The target was PTS cellobiose transporter subunit IIA: MEMKLMEETENELLTVAMQIIIHAGNGRTKAQEAITAAKKMEFAAAKEHLKEAKENILLAHKAQTEVIQNEARGHNYESCLLFTHAQDHLMTITSEVNITRDLIDLFEIVSTR

The starting antibody Fv, with heavy (HC) and light (LC) chains each numbered sequentially, was: VH: EVQLVESGGGLVKPGGSLRLSCAASGFTVSDYSMHWVRQTPEKRLEWVATIHAIVRFRYFPDSVKGRFTISRDNAKNSLYLQMNSLRAEDTAVYYCARDGESGYYSFTYGMGVWGQGTTVTVSS VL: DIVMTQTPLSLSVTPGQPASISCKSSQRLPDYVDGYFLNWYLQKPGQSPQLLIYYISRRFSGVPDRFSGSGSGTDFTLKISRVEAEDVGVYYCMQDALYPLTFGGGTKVEIK

The two are predicted to dock like this:
């Protein structure tokens, strides 16, 4: 769907929105894999999944930061509902990843006393 | 085999213009963010231009903004840097580079593929 | 503009010995998940730059594990645990967080 949509439009924010959605989604998937591994007491694997989650979230935030910086330098963007959705998606998932990290840290402490 | 080959460098007088080309092979140039980076005679690296994948966002430092433009030709799988109102300080080796960031699926980052460079000399 | 300052400007190393290169940014680089868009490149004599490290500490494909990166905030470091002859060249750090993208001034590494 996203690839077909991109071929039919020239809005400058579509590529950014798609990158944000893809990377944030990958980040959430990796956070879900991390908590699954932690439930099995596989904390080294959980931490590797969290590292991957962090990298994906960081990529998504970089894309958002580029838009904000470019607008601050005077570039005008047409509004794009997909980009607005992407920003909301990113903020929610960033919070989810941070909470997942803290939950895994707590779970490890309690489980390995 | 992923490869970038720059061409179009040469000697030009101040105020002149020059167009650099970067031919890409082994990948589709429009699928990746692409950069121009120059290396001065003092061996400093300076970022010069970026064009983003797909939607073609373009970025430039203040030192070249308004004088340089960046573009792609999908039919020739090539990247271009148009340089106008050239100054002595634009003298450098110009590299094109592919970012790991793509418009669809990017899981790596940084300028992982570089060309060999083309030399631009701006002199009276 | 973010200025990236590298030290030392040059480094002569006995083969097999460690080397360390510092890169300092003129302001704190943005981070969202304790990560930073800070990269390291090597330009060997007569060659184009090549990517070594991205995201502070991630080795690019094919880069030996004797190369490692670290840092946070404004202070970043590239370490080579055992310098080899093929590691000779100029090392550049680069911030890729904010436009304009900026490189450090370079550190030349030579074999004694």
């Amino acid at each position: 769907m996203e690839m077909k949509l991109m071929e039919e439009t020239e809005n400058e924010l579509l590529t950014v929105a798609m990158q944000i959605i893809i990377h944030a989604g990958n980040g959430r998937t990796k956070a879900q894999e991390a908590i699954t591994a932690a439930k099995k007491m596989e904390f080294a694997a959980a931490k590797e999944h969290l590292k991957e989650a962090k990298e994906n979230i960081l990529l998504a935030h970089k894309a958002q930061t580029e838009v904000i910086q470019n607008e601050a330098r005077g570039h005008n963007y047409e509004s794009c509902l997909l980009f607005t959705h992407a920003q909301d998606h990113l903020m929610t998932i960033t919070s989810e990843v941070n909470i997942t990290r803290d939950l895994i840290d707590l779970f490890e402490i309690v489980s390995t006393r | 085999e992923v490869q970038l080959v720059e061409s179009g460098g040469g000697l030009v007088k101040p105020g002149g213009s020059l167009r650099l080309s970067c031919a890409a092979s082994g990948f589709t140039v429009s699928d990746y963010s692409m950069h121009w980076v120059r290396q001065t005679p003092e061996k400093r690296l300076e970022w010069v231009a970026t064009i983003h994948a797909i939607v073609r966002f373009r970025y430039f430092p203040d030192s070249v903004k308004g004088r340089f433009t960046i573009s792609r030709d999908n039919a020739k799988n090539s990247l271009y840097l148009q340089m106008n109102s050239l100054r002595a300080e634009d003298t450098a080796v110009y590299y094109c580079a592919r970012d790991g960031e793509s418009g669809y699926y990017s899981f790596t980052y940084g300028m992982g593929v570089w060309g060999q460079g083309t030399t631009v000399t701006v002199s009276s | 503009d973010i200025v990236m300052t590298q030290t030392p400007l040059s480094l002569s190393v006995t083969p097999g010995q460690p080397a360390s290169i510092s890169c300092k940014s003129s302001q704190r680089l943005p981070d969202y998940v304790d990560g930073y868009f800070l990269n390291w490149y090597l330009q060997k004599p007569g060659q184009s730059p090549q990517l070594l490290i991205y995201y502070i500490s991630r080795r690019f494909s094919g880069v030996p594990d004797r190369f490692s990166g670290s840092g946070s905030g404004t202070d970043f470091t590239l370490k080579i645990s055992r310098v080899e002859a093929e590691d000779v060249g100029v090392y550049y750090c680069m911030q890729d967080a904010l436009y304009p993208l900026t490189f450090g001034g370079g550190t030349k590494v030579e074999i004694k």

All structures and binding outcomes here were computed, and none was measured.

Round 1 made HC Y104W+Y109L and LC D34W+P100N. HC Y109 lay against target L59 and K62, LC D34 made a backbone hydrogen bond with target K54, and HC Y104 and LC P100 grazed target I22 and R73, respectively. The verdict on this variant was far worse predicted binding than the starting design, which remained the template. No reliable pose emerged to show which edit mattered.

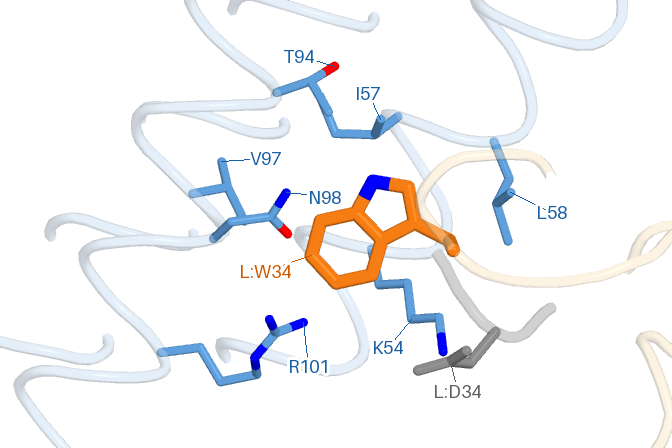
LC D34W is shown near target K54, N98 and R101, with the old side chain gray, the new one orange and target residues blue. Throughout, dashed lines are the polar contacts of just the one model drawn; some don't hold up in repeat predictions, and the text doesn't count them.

Round 2 paired HC F57L+F107N. HC F57 rested on target E12 and V16, while HC F107 brushed target N26 and N56. Considered together, these edits greatly worsened predicted binding. The model could not place the variant with confidence, so lost aromatic surface was only a possible explanation.

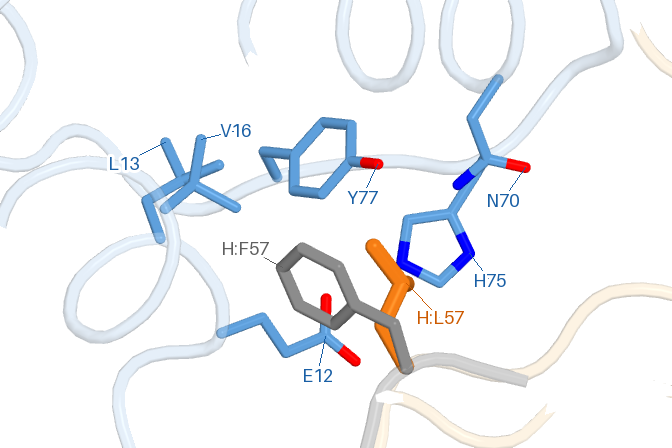
HC F57L is shown near target E12 and V16, with the variant laid onto the earlier pose.

Round 3 tried HC F57Y+Y109L, changing the rings that met target E12 and V16, and L59 and K62, respectively. Should both edits be made, the prediction ran, recognition would deteriorate sharply. The pose was uncertain. HC Y109L had now featured in two setbacks, though never alone.

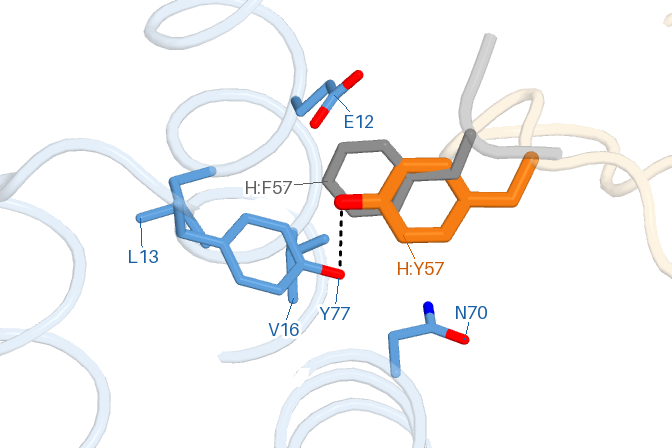
HC F57Y is shown with target E12, V16 and N70.

Round 4 combined HC Y104Q, at a light contact with target I22, and LC L98V, where leucine leaned on target Q69. With these edits, the binder was expected to bind far less avidly. No dependable pose resulted, and the modest original contacts did not explain so large a drop.

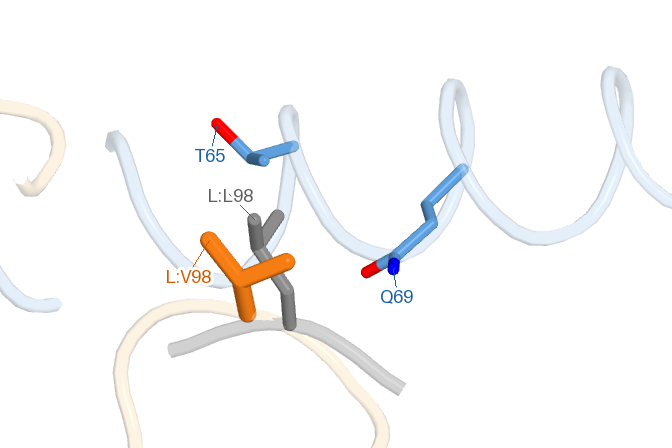
LC L98V is shown beside target T65 and Q69.

Round 5 made HC V55A and LC Y32A+F37S+Y55T. HC V55 touched target T15, LC Y32 met target H61 and hydrogen-bonded to T65, and LC F37 and Y55 together covered target E55, L58, L59 and K62. In silico, affinity fell steeply. The variant had no trustworthy pose, but every side chain had shrunk, plausibly removing too much packing surface.

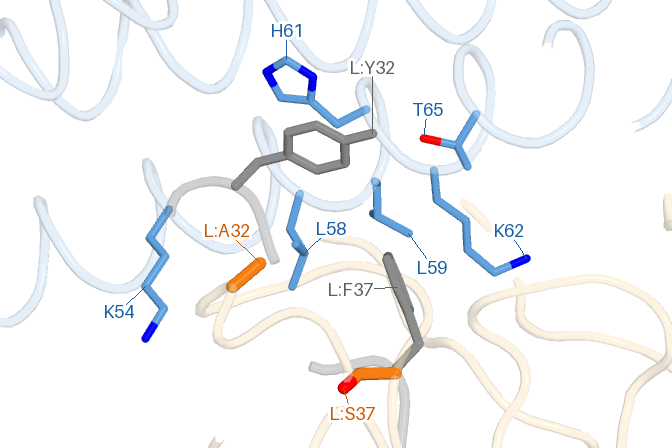
LC Y32A+F37S is shown near target L58, H61 and K62, with the variant laid onto the earlier pose.

Round 6 joined HC A53L, at a position without stable target contact, to LC Y32P, replacing the tyrosine at target H61 and T65. The story for this variant was worse predicted binding. Its placement was unresolved; proline removed the ring and hydroxyl and may also have constrained CDR-L1.

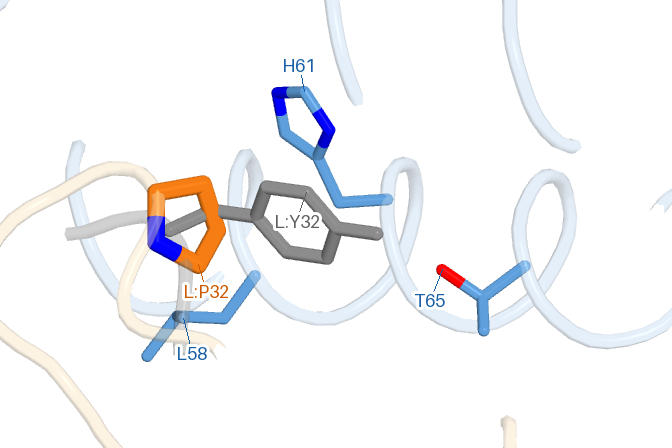
LC Y32P is shown with target L58, H61 and T65.

Round 7 introduced HC H52L+F57W in CDR-H2. The histidine had skimmed target E66, and the phenylalanine sat on target E12 and V16. Considered as a pair, the edits greatly improved predicted binding, and the variant became the template.

In a shifted pose, HC L52 packed against target E66. HC W57 hydrogen-bonded to target E12 and spread across E12, L13, V16, E66, V67, N70 and R73. Tryptophan offers a broad face and an NH donor, which probably suited this mixed nonpolar and polar patch, although the credit belonged to the pair. HC Y59 also gained a hydrogen bond to the target E66 backbone, while LC Y32 lost its bond to target T65.

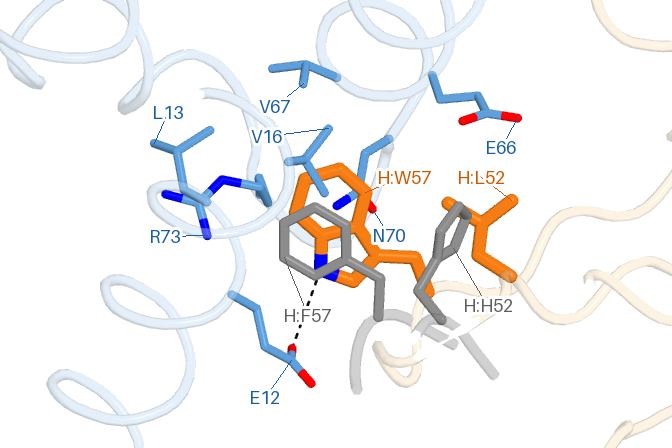
HC H52L+F57W is shown among target E12, L13, V16, E66 and N70.

Round 8 tested HC V29I with LC Y32W. The valine had no lasting target contact, while the tyrosine now met target H61 and made a backbone hydrogen bond with N98. Were these edits made, recognition was predicted to deteriorate severely. No convincing pose emerged, leaving crowding by either larger residue as a guess.

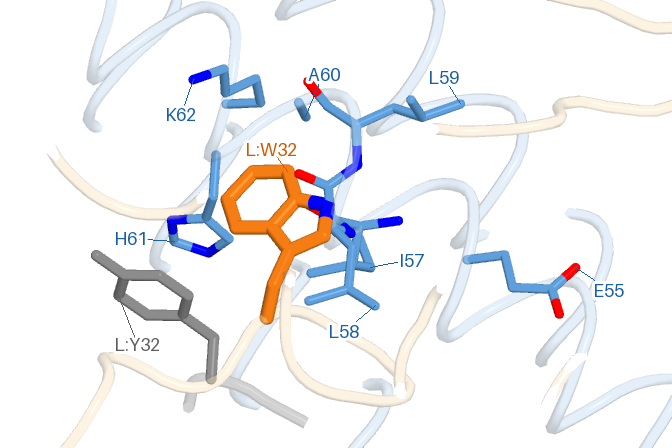
LC Y32W is shown near target L58 and H61, with the variant laid onto the earlier pose.

Round 9 made HC Y109V and LC Y32Q, replacing the tyrosines at target L59 and K62, and at H61 and N98, respectively. With these edits, the modelled binder bound less avidly. It adopted a different pose in which neither new residue kept steady contact, suggesting that one or both tyrosines had helped position it.

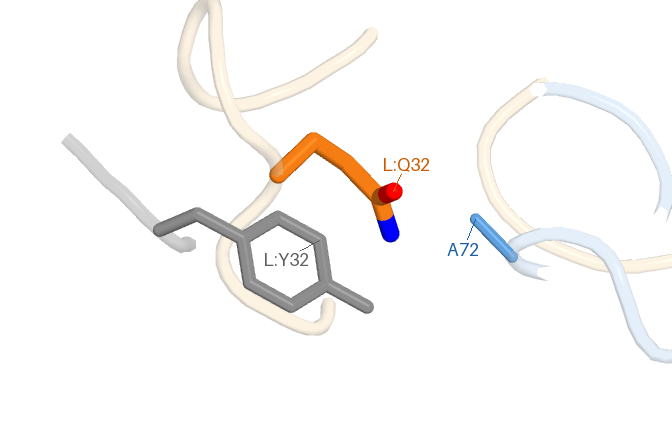
LC Y32Q is shown with target A72, with the old binder laid onto the new pose.

Round 10 tried HC L52H+I54N. The leucine lay against target E66, and the isoleucine only grazed target T15. In silico, affinity dropped far below the template's. The restored histidine hydrogen-bonded to target E66 and the asparagine brushed T15 and Q19, but HC V55 lost its packing against target E12 and V16, as did HC W57 against L13. New polar contacts apparently could not make up for the disturbed packing.

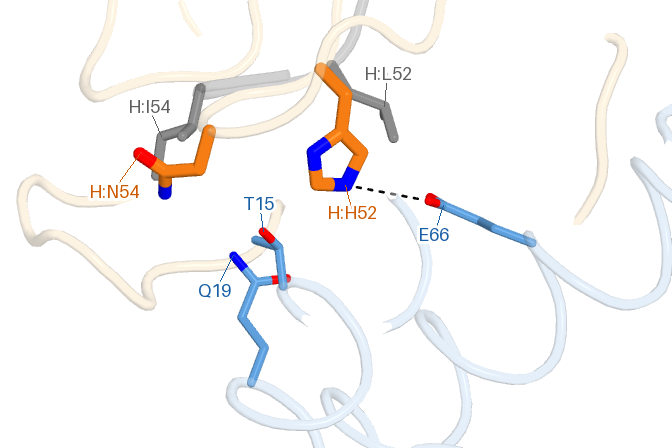
HC L52H+I54N is shown with target T15, Q19 and E66.

Round 11 made HC V55Y+R56K. The valine nestled against target E12, T15 and V16, and the arginine had a backbone hydrogen bond with E12. The upshot for this variant was far worse predicted binding. The tyrosine kept target T15 and V16, but the lysine made no stable contact, and in the shifted pose HC W57 lost target L13, V16 and E66. Added bulk or the missing arginine may have unseated the loop.

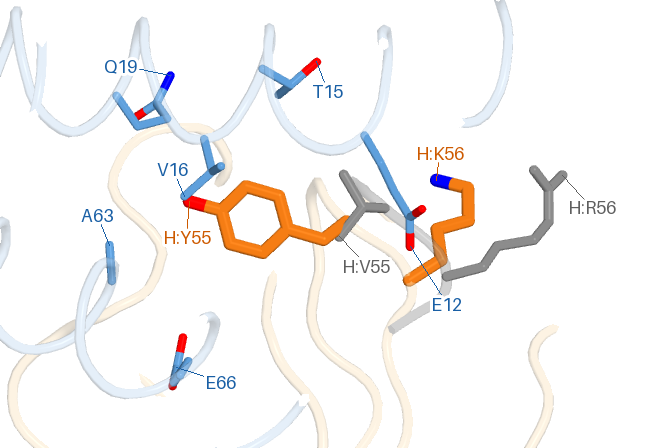
HC V55Y+R56K is shown near target E12, T15 and V16.

Round 12 combined HC R58T+F107Y with LC G35N+F37L. HC R58 had no steady partner, HC F107 now rested on target N56, LC G35 skimmed target K54 and L58, and LC F37 covered target L58 and K62. Considered as a set, they improved predicted binding, and all four entered the template.

LC N35 packed against target L58, and LC L37 preserved the phenylalanine's contacts. HC Y107 only brushed target L59, while HC T58 stayed unengaged. Fuller packing around target L58 may have helped, but no edit was isolated.

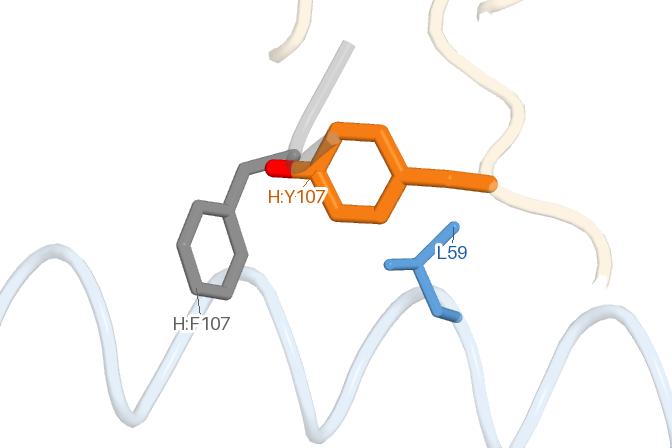
HC F107Y is shown near target L59, with the old binder laid onto the new pose.

Round 13 paired HC T108L with LC A97S, whose original residues lightly touched target L59 and T65, respectively. Should these edits be made, recognition was expected to continue about unaltered, so the template was kept. Both new residues reached target K62, but their contacts remained glancing, which probably explained the lack of effect.

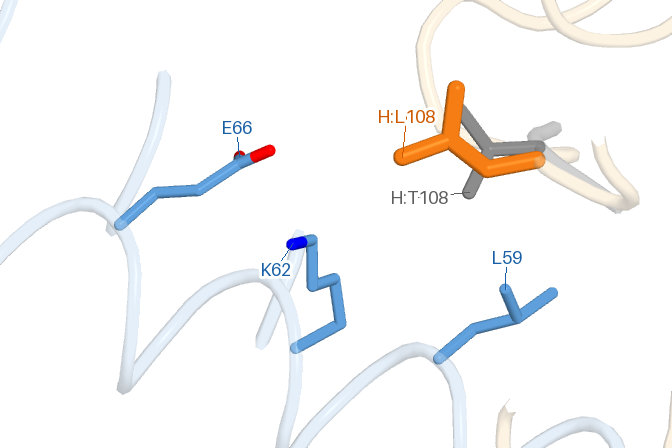
HC T108L is shown with target L59, K62 and E66.

Round 14 made LC I56L+L101Y. The isoleucine had no persistent target contact, and the leucine just reached target K62. With these edits, the binder was predicted to bind more avidly, and it became the template. LC Y101 both packed against target K62 and hydrogen-bonded to it, while LC L56 remained unengaged. Tyrosine can cradle lysine's carbon chain and accept a bond from its amine, making it the likelier contributor, though it was not tested alone. The gain came despite LC D96 losing its salt bridge to target K62.

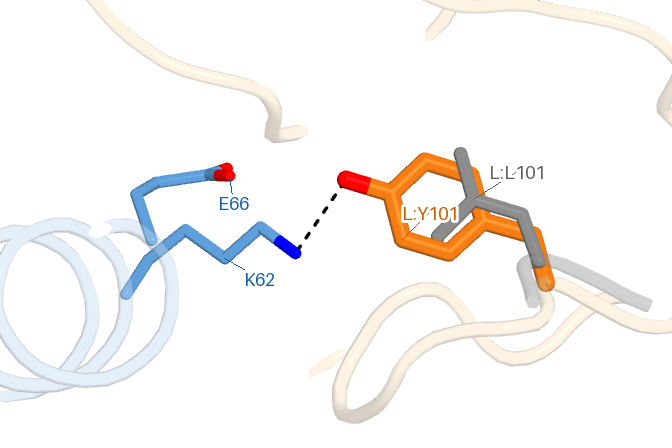
LC L101Y is shown beside target K62 and E66.

The best design carried HC H52L+F57W+R58T+F107Y and LC G35N+F37L+I56L+L101Y. Its interface was confidently modelled, and its predicted binding was far better than at the start. Its sequence was: VH: EVQLVESGGGLVKPGGSLRLSCAASGFTVSDYSMHWVRQTPEKRLEWVATILAIVRWTYFPDSVKGRFTISRDNAKNSLYLQMNSLRAEDTAVYYCARDGESGYYSYTYGMGVWGQGTTVTVSS VL: DIVMTQTPLSLSVTPGQPASISCKSSQRLPDYVDNYLLNWYLQKPGQSPQLLIYYLSRRFSGVPDRFSGSGSGTDFTLKISRVEAEDVGVYYCMQDALYPYTFGGGTKVEIK

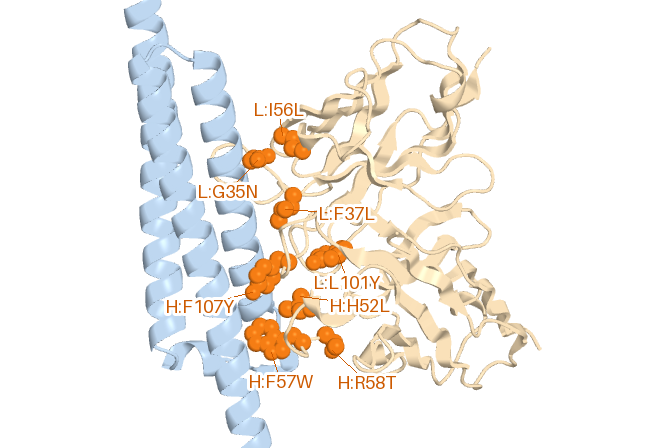
The whole final complex is shown with the target pale blue, the binder pale orange and side chains differing from the start as orange spheres.

For this target, the predictions favored a closely packed CDR-H2: leucine at HC 52 against target E66, compact valine at HC 55 against T15 and V16, and tryptophan at HC 57 spanning the E12 and E66 regions. Around target L58, H61 and K62, they favored tyrosines at LC 32, 55 and 101, with asparagine at LC 35 and leucine sufficing at LC 37. Complementary charges completed the final model, pairing HC R56 with target E8 and E12, HC K65 with target E71, LC D34 with target R101, and LC R58 with target E48 and E55.

The predictions argued against making HC 52 and 54 polar, disturbing HC V55 and R56, or replacing LC Y32 or HC Y109, although each of these cautions rested on edits made in combination.